Scientist: The target is an adenine-specific DNA methyltransferase from Priestia, or possibly one domain of it: MNKQLMTNLVNTLTKYKDGTGEHDRAIFETFLYGVFDEKNRNYTVIQHLPLLAEVLAEKKRVDLVDDITFANHNAAHELDVHLRELKY

The starting design is a 94-residue minibinder: ESYLEKIVDYLQRKYPGVPLESIRESAKRFVSEIEGLKRQVEEELKRNPERREELEENIRELEMMIKQLEEYIRVLEKRIEEQRASGGGSSSSQ

Modelled complex:
């Protein structure tokens, strides 16, 4: 996983969160639960939480951490730790 | 495994107006977006063979993501079939 790839994945996520309909919201939550649930340990995003925190801070989308909390409290906590280290 | 079935159940409760067929089609579109990212990395590998190790790892990561989304699509297709069987079933008068 590199920064450009993580940025592209975050852009895709935000497209669905910022959507205006129930369909976009359902897709966004599908992705969150599929990506961030700890039982999907082989999913690449969970393996790169420090990089995800960096990208969220740069894009000013730390609001996604609250959404991640509903799917995975431990991942959201680790993101908060990394965001504090980035002075965000 | 049954984890993906729990996600589908949750979404049906929260968004009862969203058909599973719509979620399936959106998941297929998301696979297409990830396949597009994979093709971009493959083109970058051709231009920058010195980055082979990094770019091949990125390709494997995208392939794993596609496999997981395809498993999710399979769960959606199973649930759609179950709904059609249940909704099309009639109680026997016998």
């Amino acid at each position: 996983m590199n920064k450009q790839l993580m940025t592209n994945l975050v852009n895709t996520l935000t497209k669905y969160k910022d959507g205006t309909g129930e369909h976009d919201r359902a897709i966004f939550e599908t992705f969150l639960y599929g990506v961030f649930d700890e039982k999907n340990r082989n999913y690449t995003v969970i393996q790169h939480l420090p990089l995800l925190a960096e990208v969220l801070a740069e894009k000013k989308r730390v609001d996604l951490v609250d959404d991640i909390t509903f799917a995975n409290h431990n991942a959201a906590h680790e993101l908060d730790v990394h965001l504090r280290e980035l002075k965000y | 495994e049954s984890y993906l079935e729990k996600i589908v159940d949750y979404l049906q409760r929260k968004y009862p107006g969203v058909p599973l067929e719509s979620i399936r089609e959106s998941a297929k579109r998301f696979v297409s977006e990830i396949e597009g990212l994979k093709r971009q990395v493959e083109e970058e590998l051709k231009r920058n063979p010195e980055r082979r190790e990094e770019l091949e790892e990125n390709i494997r990561e995208l392939e794993m993501m596609i496999k997981q989304l395809e498993e999710y699509i399979r769960v959606l297709e199973k649930r759609i079939e179950e709904q059609r069987a249940s909704g099309g079933g009639s109680s026997s008068s016998q």

How does it sit?

Colleague: All three helices touch the target. The first and its following loop lie along target residues E22 to D37, the second sets F30 against target T12, Y16 and F31, and the third reaches target M1, L5, L9 and T30. Structures and outcomes alike come from computation, not measurement.

Scientist: Does E33->D raise, lower or preserve binding?

Colleague: It raises predicted binding greatly, making this mutant the incumbent, our best design so far. On helix 2, aspartate keeps the salt bridge to target K15, adding packing on target T12 and a hydrogen bond to target Y16. The shorter side chain probably positions the charge better.

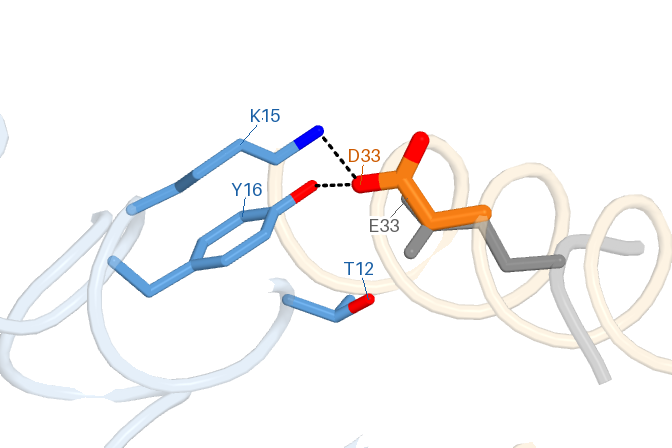
E33->D beside target T12, K15 and Y16, with the old side chain gray, the new orange and target residues blue. Each close-up shows one of several predicted models, with close polar atoms joined by dashes; the discussion ignores those that don't recur across predictions.

Scientist: Does Y3->I/N58->T leave binding unchanged?

Colleague: No, predicted binding goes down. On helix 1, isoleucine loses tyrosine's packing and hydrogen bond with target Y33 and only grazes target D37. On helix 3, threonine trades a hydrogen bond to target N2 for one to the target M1 backbone. Either change could be responsible.

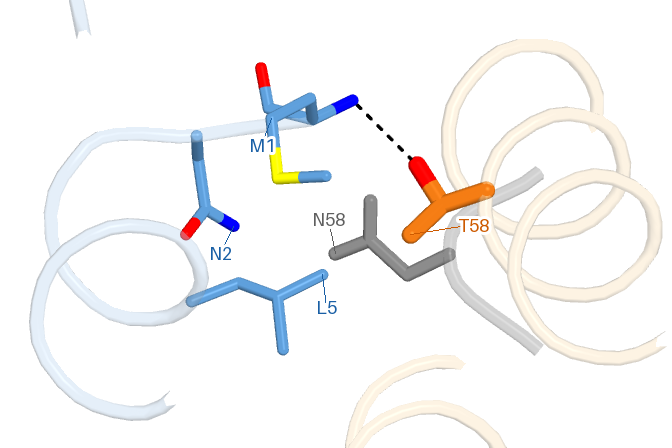
N58->T beside target M1, N2 and L5.

Scientist: How does F30->Y affect the favourability of binding?

Colleague: It drops sharply in the prediction. This helix 2 ring still meets target Y16, I27 and F31, but contact with target T12 and a backbone hydrogen bond to target Y16 disappear. The added hydroxyl may fit poorly in this largely nonpolar pocket.

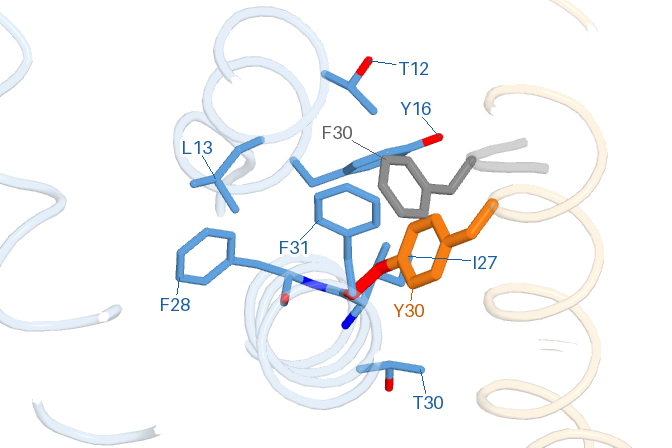
F30->Y among target T12, Y16, I27 and F31.

Scientist: What's the binding outcome of F30->L/M65->F?

Colleague: A predicted improvement, so both changes join the incumbent. Leucine keeps the old contacts except target T12. On helix 3, phenylalanine retains target L9 and F31 and exchanges target Y43 for V35 and T44. Both preserve hydrophobic packing, but neither can be credited alone.

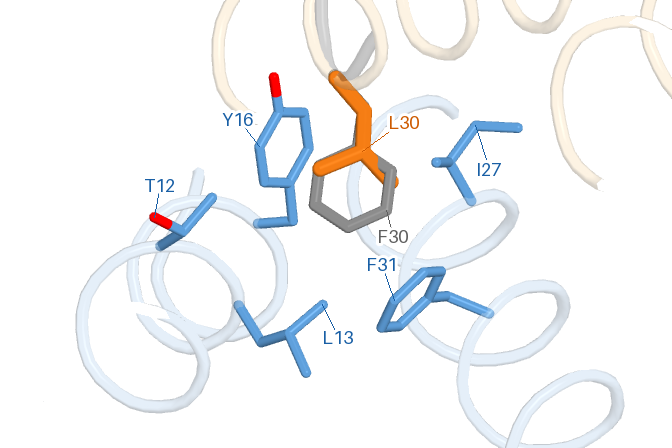
F30->L among target Y16, I27 and F31.

Scientist: Against the incumbent, would L30->M/L62->N/Y72->R be expected to raise or lower binding?

Colleague: Lower it, most likely by a lot. The pose shifts, with methionine leaving target Y16 and I27 for L9 and T12. On helix 3, asparagine swaps packing on target L5 for a hydrogen bond to target N2, while arginine loses target I27 and the hydrogen bond to target T30. Lost nonpolar packing plausibly contributes.

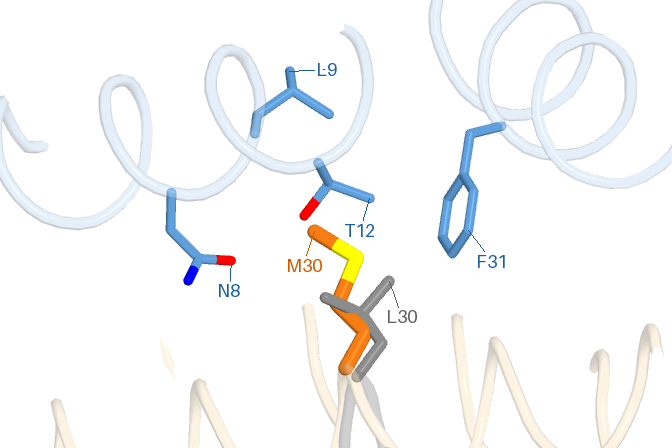
L30->M near target L9, T12 and F31, with the old binder overlaid on the new pose.

Scientist: Does Y15->S/D33->F raise, lower or preserve binding?

Colleague: It lowers predicted binding severely. The mutant has no reliable placement, so its contacts are unknown. The changes remove the loop tyrosine that hydrogen-bonds to target E29 and the aspartate that engages target K15 and Y16; either loss could matter.

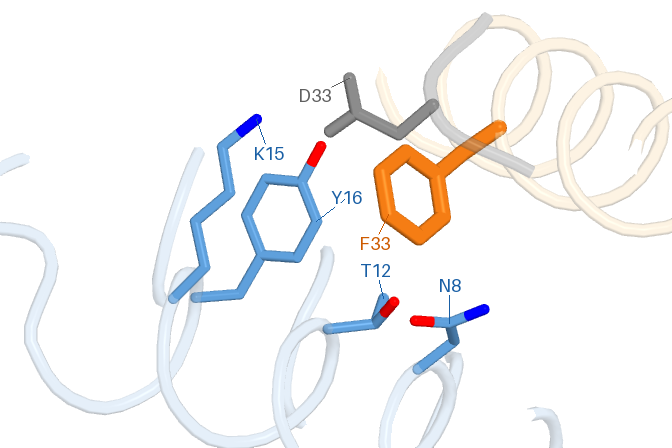
D33->F near target T12, K15 and Y16.

Scientist: Does V18->I/S26->A leave binding unchanged?

Colleague: No, computed binding falls steeply. In the loop, isoleucine keeps target E22 but loses target H23. On helix 2, alanine touches target A26 and I27 but gives up target H23 and serine's hydrogen bond to target D24. That hydroxyl may matter, though its effect isn't isolated.

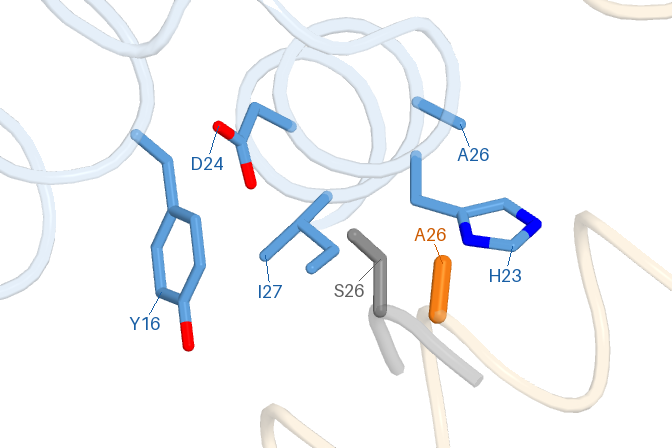
S26->A beside target H23, D24, A26 and I27.

Scientist: How is the favourability of binding affected by M64->K?

Colleague: It is predicted to go far down. Methionine on helix 3 only brushes target N42, and lysine finds no lasting partner, so the contacts don't explain a loss this large.

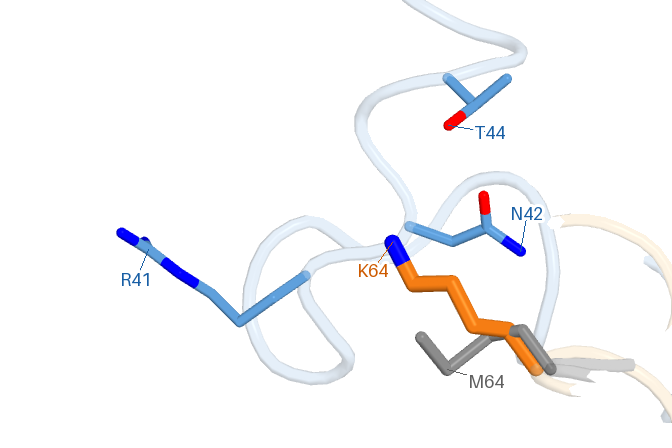
M64->K near target R41, N42 and T44.

Scientist: What's the outcome of L69->D?

Colleague: A large reduction in modelled binding. Leucine on helix 3 rests against target F31, whereas aspartate makes no stable target contact. A charge is probably costly beside that aromatic ring and may also unsettle the helix bundle.

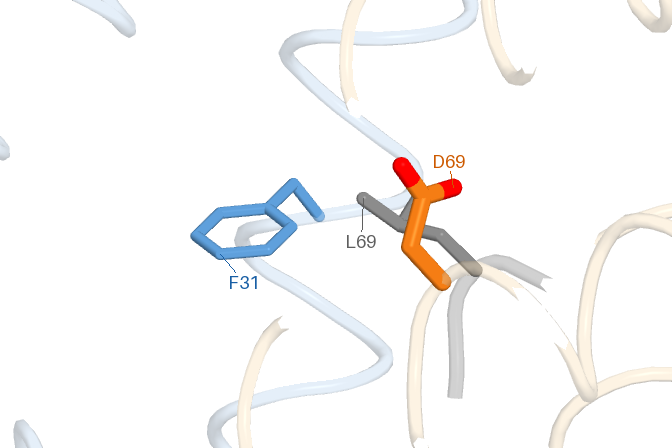
L69->D beside target F31.

Scientist: Would E61->W be expected to raise or lower binding?

Colleague: Lower it, most likely. On helix 3, tryptophan loses glutamate's hydrogen bond to the target M1 backbone but bonds to target N42 and T44 and reaches target L9 and V45. Meanwhile binder L69 loses target F31, so the bulk may disturb more useful packing.

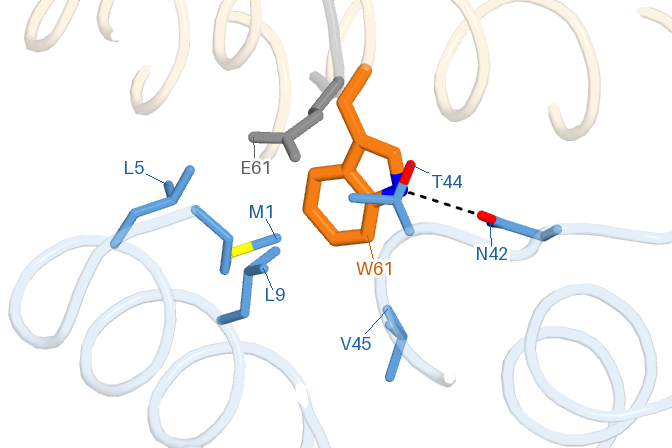
E61->W among target M1, L9, N42, T44 and V45.

Scientist: Does F65->I raise, lower or preserve binding?

Colleague: It lowers predicted binding. Isoleucine holds target L9 and F31 but no longer reaches target V35 or T44. Its short, branched shape may fill this space less well.

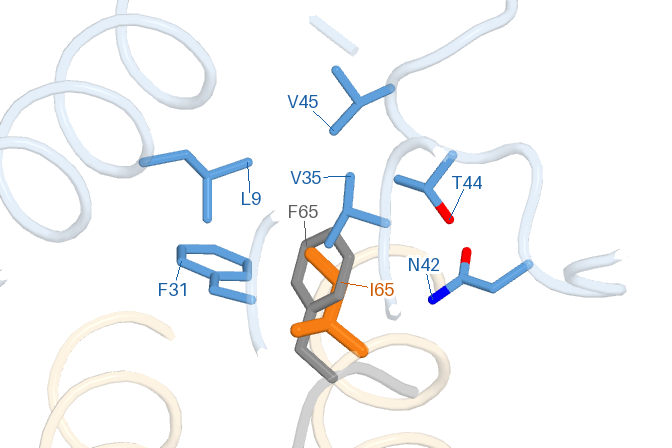
F65->I among target L9, F31, V35 and T44.

Scientist: Does F65->M/Q68->M/Y72->F leave binding unchanged?

Colleague: No, predicted binding goes up, and this mutant becomes the incumbent. Position 65 returns to methionine, keeping only target L9 and F31. M68 trades a hydrogen bond to target N42 for packing on target F31, G34 and Y43. F72 still meets target I27 and T30, without tyrosine's hydrogen bond. A more continuous nonpolar face on helix 3 may explain the joint gain.

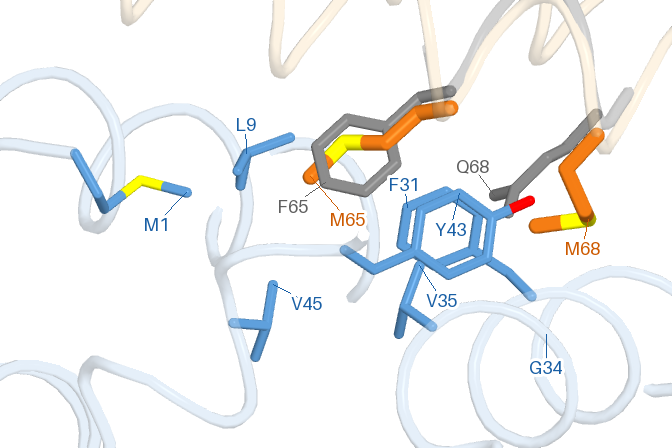
F65->M/Q68->M among target L9, F31, G34 and Y43.

Scientist: How does I23->L affect the favourability of binding?

Colleague: It is essentially unaffected in the prediction, so the incumbent stays. On helix 2, leucine keeps target H23 and I27 and loses target A26, a contact that seems dispensable.

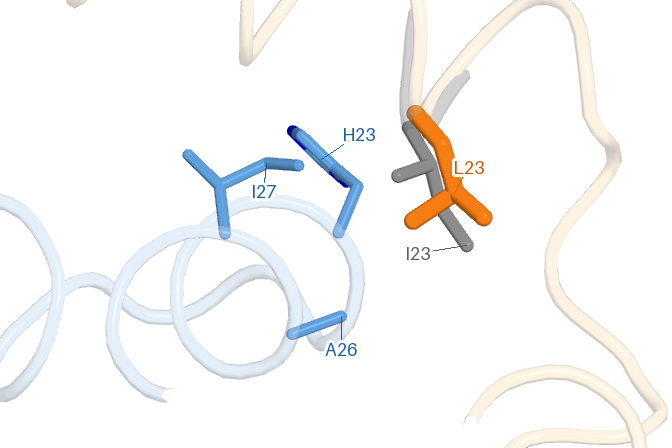
I23->L beside target H23, A26 and I27.

Scientist: What's the binding outcome of E61->A?

Colleague: No meaningful predicted shift. Alanine still touches target T44 but loses target M1 and glutamate's hydrogen bonds. Those bonds may gain little over bonding to water.

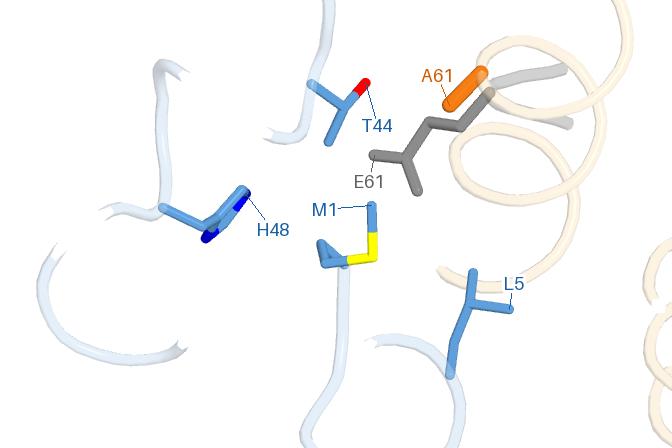
E61->A near target M1 and T44.

Scientist: Would E61->D be expected to raise or lower binding?

Colleague: Neither; expected binding stays about level. Aspartate keeps the packing and hydrogen bond with target T44 but lets go of target M1, again suggesting that this position needn't reach it.

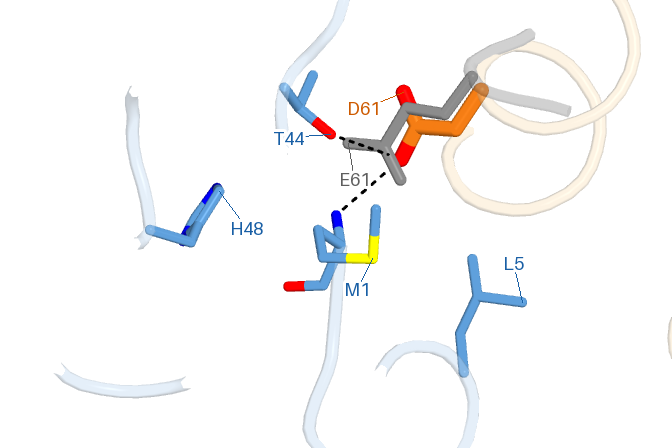
E61->D near target M1 and T44.

Scientist: Does L69->M raise, lower or preserve binding?

Colleague: It preserves predicted binding, and the incumbent stands. Methionine keeps target F31 and adds target I27. Set beside the aspartate result, this suggests nonpolar character matters more here than exact shape.

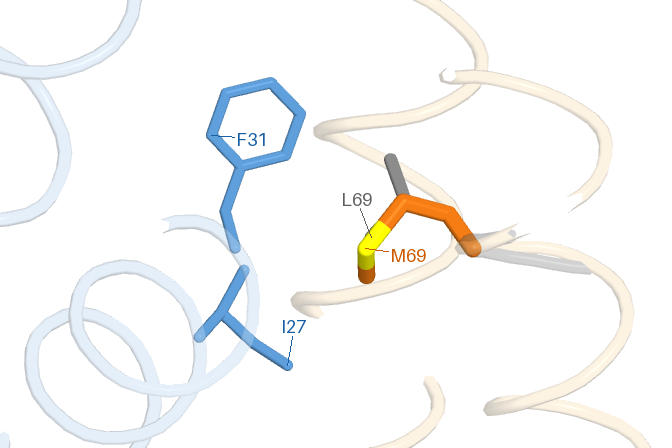
L69->M beside target I27 and F31.

Scientist: Does I23->L/E61->D leave binding unchanged?

Colleague: Yes, it is predicted to be about the same, so neither change is kept. Leucine again loses target A26, while aspartate leaves target M1 and adds a hydrogen bond to the target T44 backbone. The changes seem as neutral together as apart.

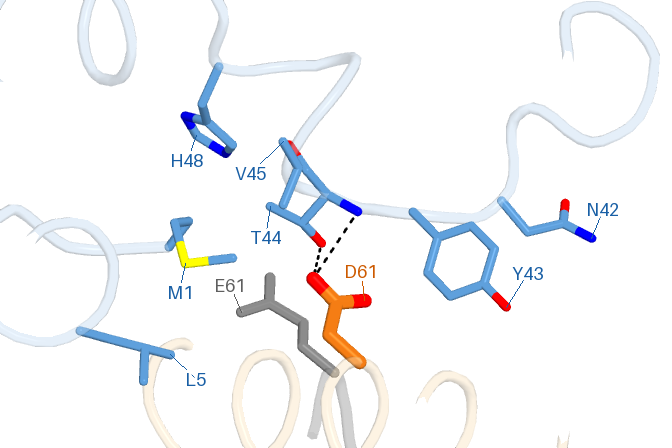
E61->D near target M1, Y43, T44 and V45.

Scientist: Which design comes out best overall?

Colleague: The one carrying F30->L/E33->D/Q68->M/Y72->F, with a confidently modelled interface and far better predicted binding than the start: ESYLEKIVDYLQRKYPGVPLESIRESAKRLVSDIEGLKRQVEEELKRNPERREELEENIRELEMMIKMLEEFIRVLEKRIEEQRASGGGSSSSQ

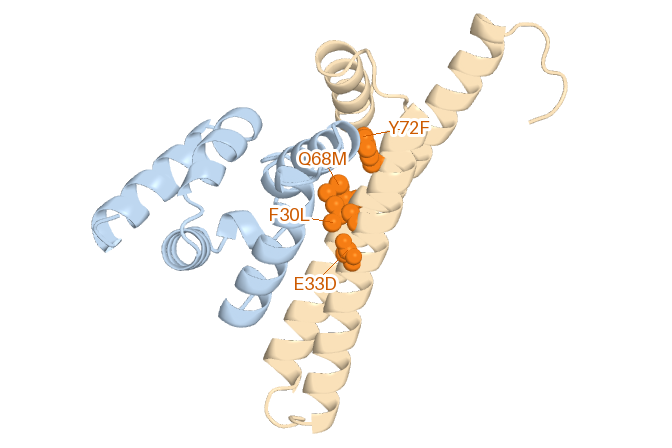
The final complex, with the target pale blue, the binder pale orange and side chains that differ from the start as orange spheres.

Scientist: What does this target want from a binder?

Colleague: The predictions favor nonpolar coverage of target L9, I27 and F31, supplied by binder L30, M65, M68, F72 and leucine or methionine at 69, though several of these are supported only in combination. Around that patch they favor well-placed polar groups, most clearly aspartate at 33 facing target K15 and Y16. Binder Y15 and S26, which hydrogen-bond to target E29 and D24, look worth keeping, although the evidence comes from paired changes. Position 23 accepts isoleucine or leucine, and 61 accepts glutamate, aspartate or alanine.

They disfavor tyrosine at 30, tryptophan at 61, lysine at 64, isoleucine at 65 and aspartate at 69. The broader lesson they suggest is to keep charge off the hydrophobic patch and to value fit over extra contacts.